Mutating a minibinder against a DUF7041 protein

The surface covered by this binder is mostly a helical stretch near the C-terminus of its target, a DUF7041 domain-containing protein from Araneoidea. Leucine, isoleucine and aromatic side chains form a nonpolar strip there, with lysines and glutamates alongside. Every structure and binding outcome described here was computed, and none was measured.

Target sequence: MDETKEMMNSNEQKFEANKVRVKIPPFWEEKPEIWFFQVEAQFSIVNINQEETKFNYLVAQLHPKFIENIWVIIQSNAKNKYSCAKSRLLSTFIESEKKALKNYLLESH

Starting minibinder, 68 residues: SEEEIARRAERAKKMAKEIQRRAKEAGLNFTYEKALLAYNLFVKYRELTGEPSDSIDDAMDFLAELLN

This is the structural model for those sequences.
């Protein structure tokens, strides 16, 4: 009875009052894995599951230099653009961090 | 928790000193600051890739692959 049927008007108002607006912070380039974790928690709360919708939210929060990084994905007809963009941004970050560490370790002093 | 943060920081100091010792045996003289940064990046890398580790052997493998 209560599983598929929406409740009284009071429950409908409480259901809407519990509805969380998606508030995606600006992309956190220094800790992108944590940023994606928080963003995906928000998607889960509001039941956003479609790749296209998640991709649009992602693109809206990226500085232009990161848009260049994923431009090929933006222009593609891929059905999994969010997943592809997330993977590319994280891989780029990880490789940049490893390169910076390598250079630092190889410096004299 | 604060206690867990403190334990992780103390372990990182121990691991940085061990990295220094092992790297020196291989002919690499890392400062303590470099070794600490390397260990902390190793731990972060393993957490980001879903294979958490804080072992010295894994840290040395990470460094060997990085420098190769």

In the starting model, binder helix 2 ran along this strip, from Lys34 beside target Tyr104 to Leu48 on target Ile94. Binder helix 3 added Leu66 and Leu67, and a loop added Phe30. Each trial was made on the best design so far, called the current lead, and compared with it. The starting design was the first lead.

Trial 1 made L48K, and predicted affinity was lower. Binder Leu48 had rested against target Ile94, whereas the lysine variant could not be placed on the target with confidence. A charged group is probably a poor partner for that isoleucine. Leu48 was kept.

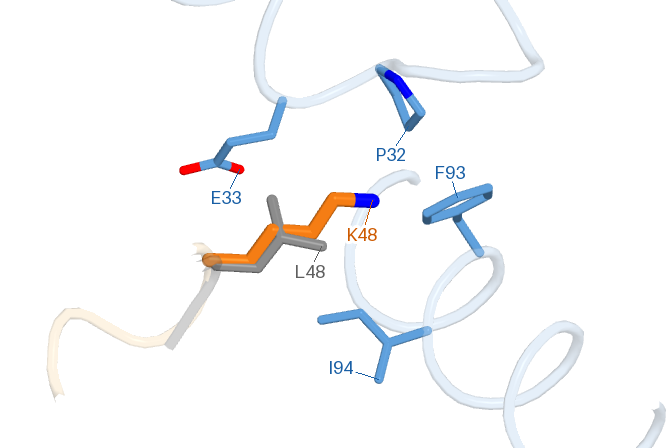
L48K, laid onto the earlier pose, with the old side chain gray, the new one orange, and target Pro32, Glu33, Phe93 and Ile94 blue. These views use one predicted model apiece and draw its polar contacts as dashes; the description keeps to bonds found in a majority of the models.

In trial 2, L66Q was predicted to diminish binding. From binder helix 3, Leu66 had touched target Lys98, Leu101 and Lys102; with glutamine, no reliable binding mode emerged. Lysines have long hydrocarbon stems, so this site is likely more nonpolar than its charges suggest and ill suited to an amide. The mutation was dropped.

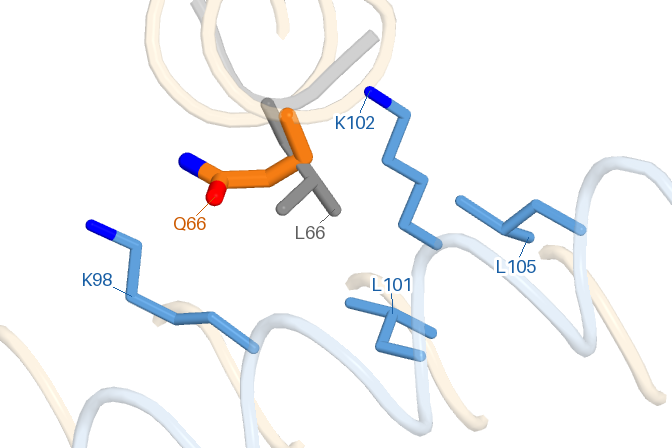
L66Q, overlaid on the earlier pose, beside target Lys98, Leu101, Lys102 and Leu105.

Trial 3 changed the next residue with L67A, and predicted binding was greatly reduced. Binder Leu67 had lain against target Leu105 and Leu106, and the alanine variant had no dependable placement. A methyl group is presumably too short to cover those leucines. The current lead stood.

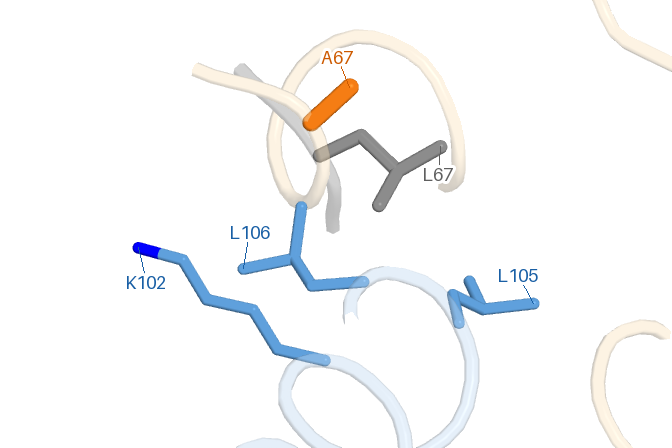
L67A with target Lys102, Leu105 and Leu106.

Trial 4, L67F, gave what was expected to be a much weaker binder, and was discarded. The packing against target Leu105 and Leu106 gave way to an uncertain complex. Phenylalanine is amply hydrophobic, which suggests that shape also matters: a rigid, flat ring may not fit where a branched chain did.

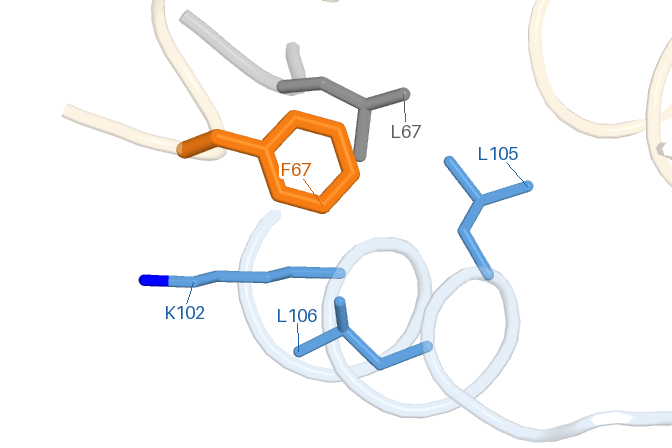
L67F with target Lys102, Leu105 and Leu106.

With L67T in trial 5, predicted affinity was lower. Again, no trustworthy arrangement replaced the contacts with target Leu105 and Leu106. Threonine is branched, but short and partly polar. Together, the substitutions at binder position 67 suggest a need for both the reach and the shape of leucine, which stayed.

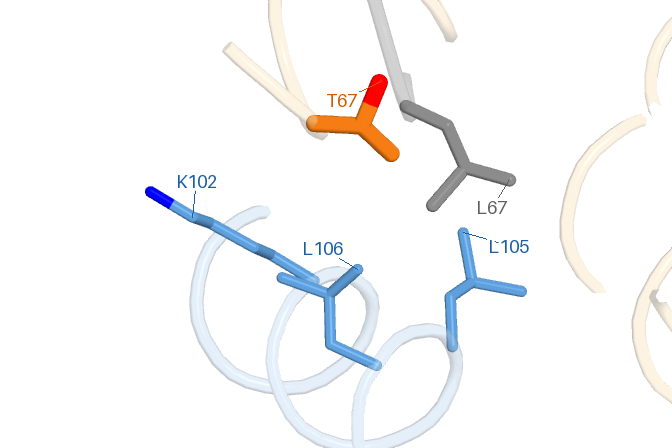
L67T with target Lys102, Leu105 and Leu106.

Trial 6 introduced S53I, which was predicted to be damaging and was not kept. Ser53 sat in a binder loop without lasting contact with the target, yet the variant's position on the target became uncertain. The contacts do not explain this, although a bulky, beta-branched residue might disturb the loop that links the binding helices.

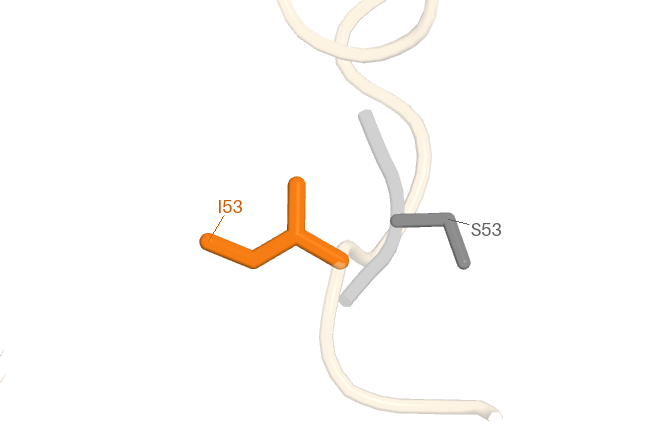
S53I, laid onto the earlier pose, with no target residue near enough to draw.

Trial 7 made L37R, and predicted affinity was much higher. Leu37, in binder helix 2, had leaned on target Tyr104, and arginine did the same, so the contacts alone do not account for so large a gain. Arginine can lay its stem or its flat, charged tip against an aromatic ring while staying partly in water, which may suit this site. The L37R design became the current lead.

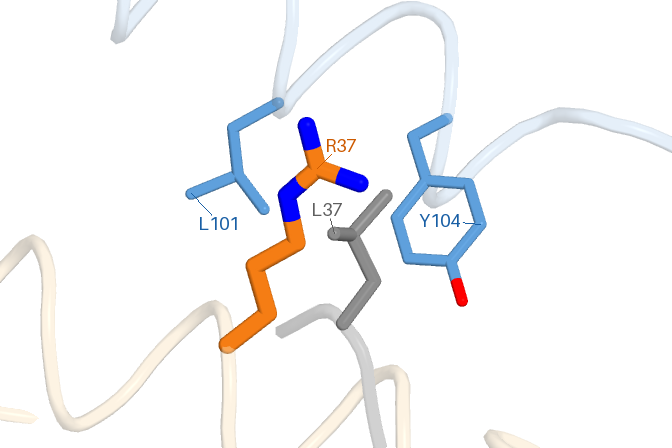
L37R with target Leu101 and Tyr104.

In trial 8, L48M left predicted binding essentially unchanged. In the current lead, binder Leu48 touched target Leu90 and Ile94. Methionine kept both and also reached target Glu33. A flexible nonpolar chain seemed a fair substitute, but the added contact brought no clear benefit, and the mutation was not carried forward.

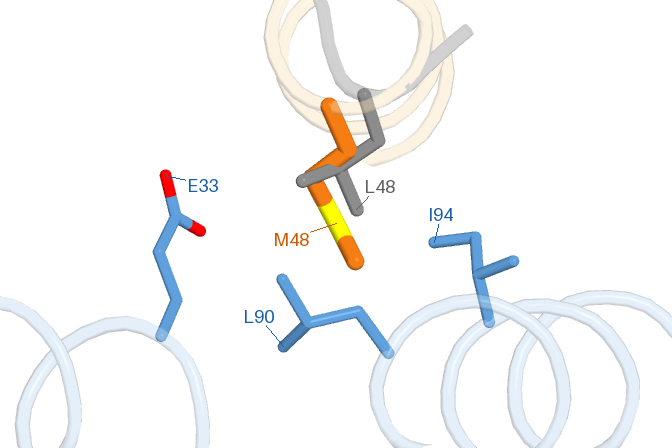
L48M with target Glu33, Leu90 and Ile94.

Trial 9, F30W, was predicted to be tolerated, with no clear gain. Either ring reached from the binder loop to target Leu105, while elsewhere binder Leu41 lost a contact with target Ile94. The larger indole found no new partner, so its extra surface apparently went unused. Phe30 remained.

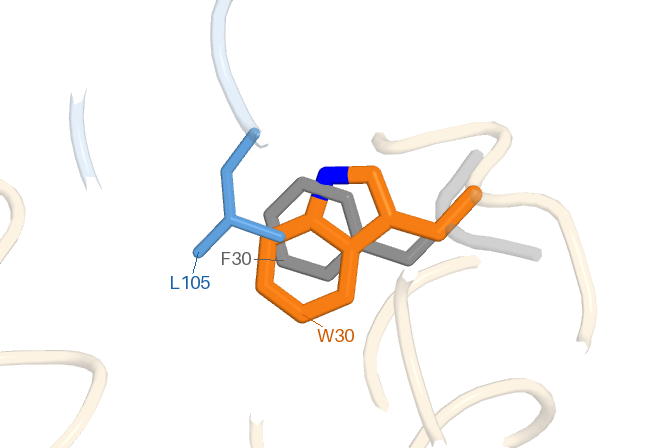
F30W with target Leu105.

Trial 10 introduced Y45I, which was predicted to boost binding. On binder helix 2, isoleucine met the same target residues as tyrosine had, Ile94 and Lys98. Around it, binder Phe62 gained contact with target Leu101, binder Leu41 lost target Ile94 and Lys98, and binder Lys44 lost target Ile94. The compact aliphatic side chain may have let the helices settle into a better fit, even though some contacts disappeared. The current lead now carried L37R+Y45I.

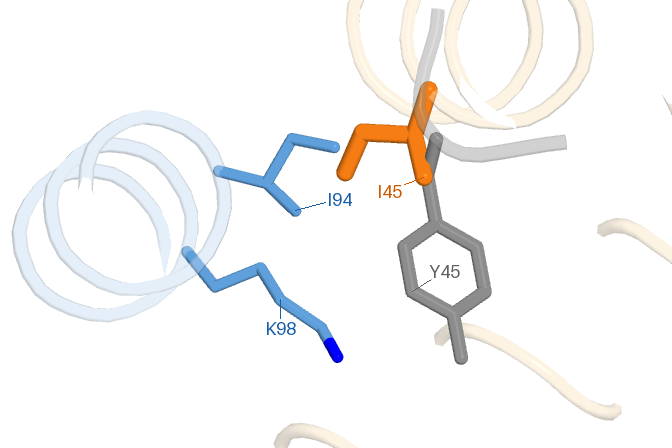
Y45I with target Ile94 and Lys98.

With K34R in trial 11, predicted affinity was about the same. Binder Lys34 had lain against target Tyr104 and Leu105 and hydrogen-bonded to the backbone of those residues and of Glu107. Arginine preserved the packing and the Glu107 bond, and binder Leu67 picked up target Leu105. Both side chains offer a hydrocarbon stem ending in positively charged hydrogen-bond donors, which probably made them interchangeable. Lys34 was retained.

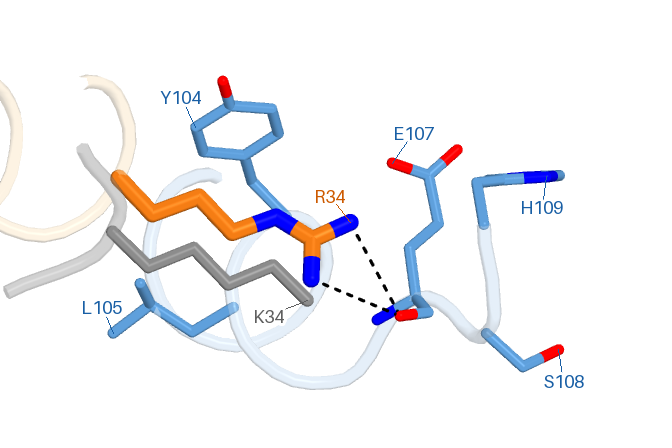
K34R with target Tyr104, Leu105, Glu107, Ser108 and His109.

Trial 12 made L66V, and predicted binding held roughly level. Valine still touched target Lys98, Leu101 and Lys102. Nearby, binder Glu65 formed a salt bridge with target Lys98, and binder Leu67 gained target Leu105. Set beside L66Q, which was tried on an earlier lead, this suggests that nonpolar character matters more here than length. The current lead did not change.

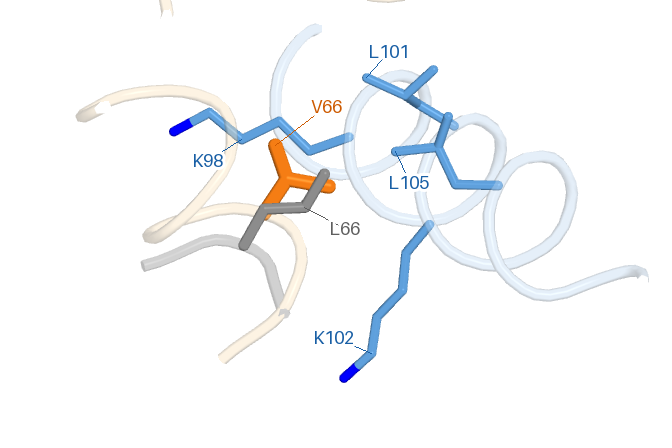
L66V with target Lys98, Leu101, Lys102 and Leu105.

In trial 13, K34F was predicted to diminish binding sharply, and was rejected. Binder Lys34 had hydrogen-bonded to the target backbone at Tyr104, Leu105 and Glu107, but the phenylalanine variant found no convincing position. Its ring cannot donate hydrogen bonds to backbone carbonyls, a likely reason for the loss.

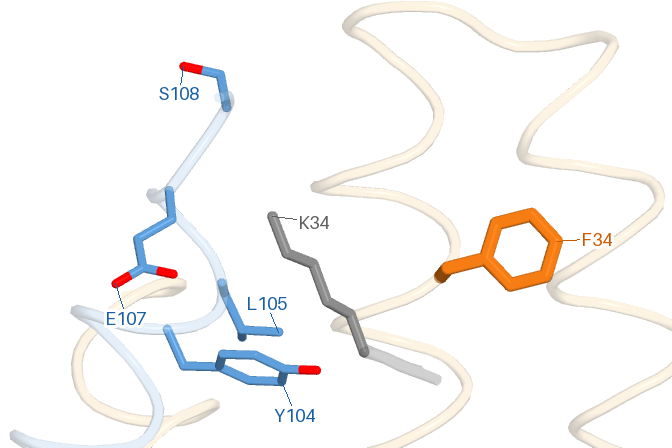
K34F, overlaid on the earlier pose, with target Tyr104, Leu105, Glu107 and Ser108.

Trial 14, K44M, made little difference to predicted affinity. Binder Lys44, paired with target Glu97 at the start, by now formed a salt bridge with target Glu33 and touched target Phe93. Methionine kept only the Phe93 contact. The salt bridge may have been worth little, as is common for ion pairs exposed to water. Lys44 stayed.

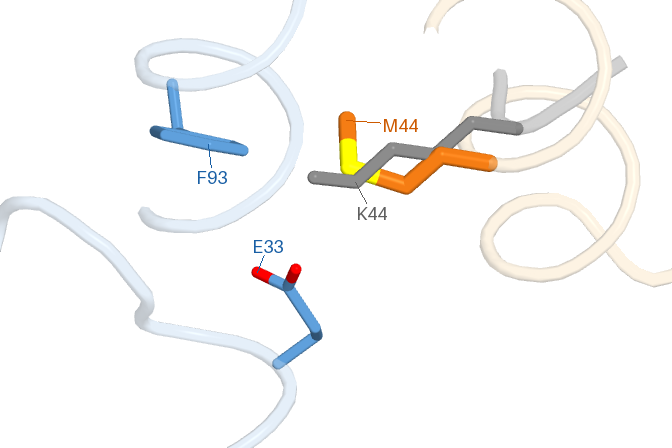
K44M with target Glu33 and Phe93.

Trial 15 tested L41R, which was predicted to be about neutral. In the middle of binder helix 2, Leu41 had contacted target Glu97 and Leu101. Arginine kept the Leu101 contact and made a salt bridge with Glu97, while binder Ala38 shifted from target Leu101 to Leu105. Its stem probably stood in for leucine, with the ion pair offsetting the cost of bringing a charge into the interface. It was not adopted.

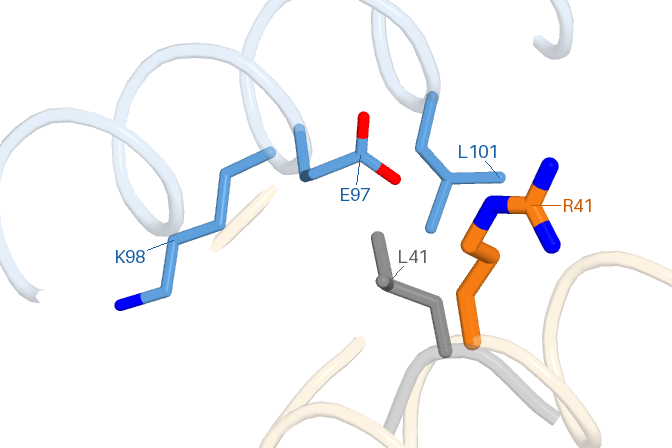
L41R with target Glu97, Lys98 and Leu101.

With K34M in trial 16, predicted affinity was far lower. Methionine made no persistent target contact, giving up both the backbone hydrogen bonds of lysine and its packing against target Tyr104 and Leu105. The binder shifted on the target, and its Leu48 lost target Ile94. Methionine resembles lysine in length but lacks the charged donor, so this result, with K34F and K34R, points to that donor as the essential feature. The current lead kept Lys34.

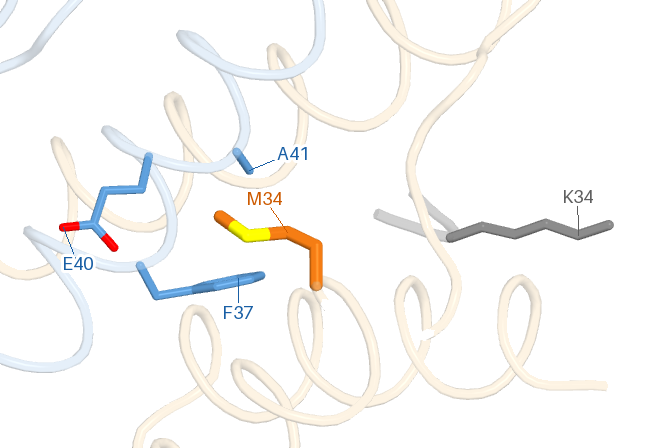
K34M, with the old binder laid onto the new pose, near target Phe37, Glu40 and Ala41.

Trial 17 made I45R, and the variant was expected to be a far weaker binder. Arginine kept target Ile94 but lost Lys98. Binder Ala38 and Phe62 both came away from target Leu101, although binder Leu41 regained target Lys98 and binder Lys44 regained target Ile94. A long, positive side chain beside Lys98 may have been repelled, undoing the fit that isoleucine allowed. Ile45 remained.

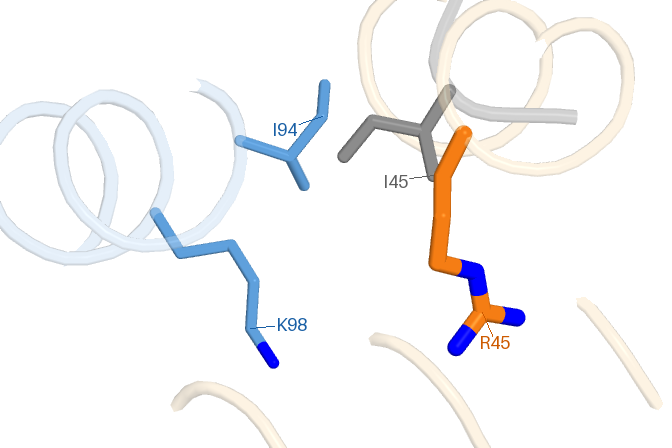
I45R with target Ile94 and Lys98.

Trial 18 repeated L48M, now on L37R+Y45I, and predicted binding was improved. Leucine and methionine both touched target Glu33, Phe93 and Ile94, so no new partner explains the gain. The background differed from that of trial 8 only by Y45I, after which binder position 48 met target Phe93 instead of Leu90. Flexible, sulfur-containing methionine may fit better against that ring. The mutation joined the current lead.

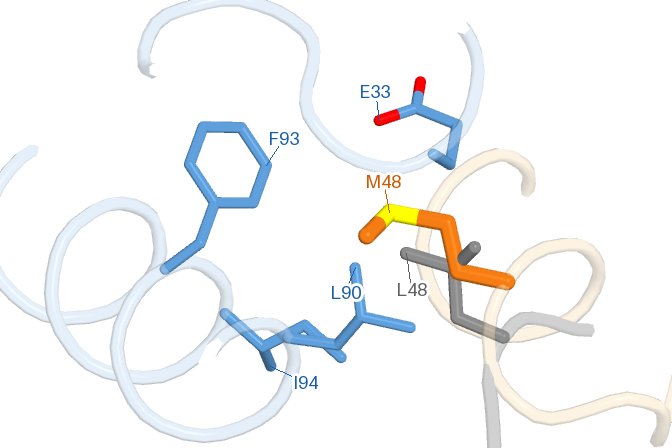
L48M with target Glu33, Leu90, Phe93 and Ile94.

In trial 19, L41G reduced predicted binding. Binder Leu41 had covered target Glu97 and Leu101, whereas glycine only grazed Leu101. Binder Ala38 moved from target Leu101 to Leu105, binder Lys44 exchanged target Glu33 and Phe93 for a salt bridge with Glu97, and binder Leu66 gained a backbone hydrogen bond to target Lys102. Unlike leucine or arginine, glycine probably left a gap, and it may also have loosened the helix. Leu41 was kept.

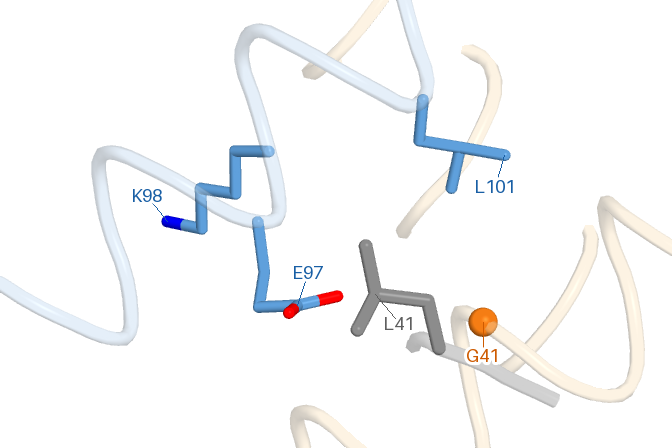
L41G with target Glu97, Lys98 and Leu101.

The best design overall was L37R+Y45I+L48M, with a confidently modelled interface and a much higher predicted affinity than the start.

Final sequence: SEEEIARRAERAKKMAKEIQRRAKEAGLNFTYEKALRAYNLFVKIREMTGEPSDSIDDAMDFLAELLN

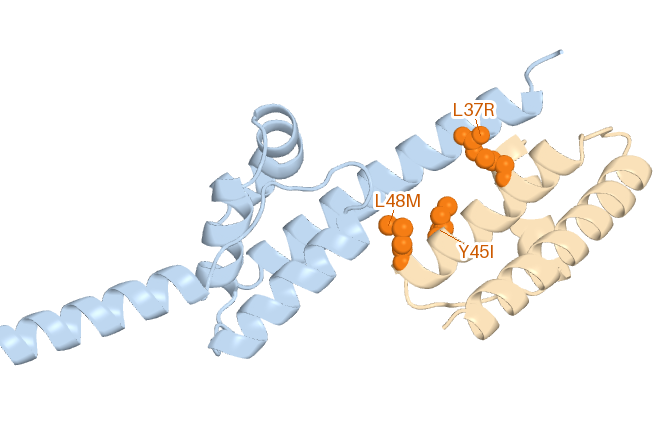
The whole final complex, with the target pale blue, the binder pale orange, and the side chains changed by L37R+Y45I+L48M as orange spheres.

Against this target, the predictions favor a binder that covers the nonpolar strip closely and hydrogen-bonds to the backbone at its end. On binder helix 2, that means lysine or arginine at 34 for the backbone around target Glu107, arginine at 37 against target Tyr104, and a substantial side chain at 41, leucine or arginine, over target Leu101. Compact isoleucine is favored at 45 against target Ile94 and Lys98 and, once it is present, methionine at 48 against target Phe93 and Ile94. On binder helix 3, position 66 accepts leucine or valine, while 67 favors leucine over the smaller and aromatic residues tried. Binder positions 30 and 44 seem more forgiving, accepting tryptophan and methionine respectively.

The predictions argue against removing the binder's charged donor at 34, placing positive charge at 45 or 48, making 66 polar, leaving 41 without a side chain, or putting isoleucine in the loop at 53. Throughout, they favor side chains that fit the local shape and chemistry, while an added contact or salt bridge is no assurance of higher predicted affinity.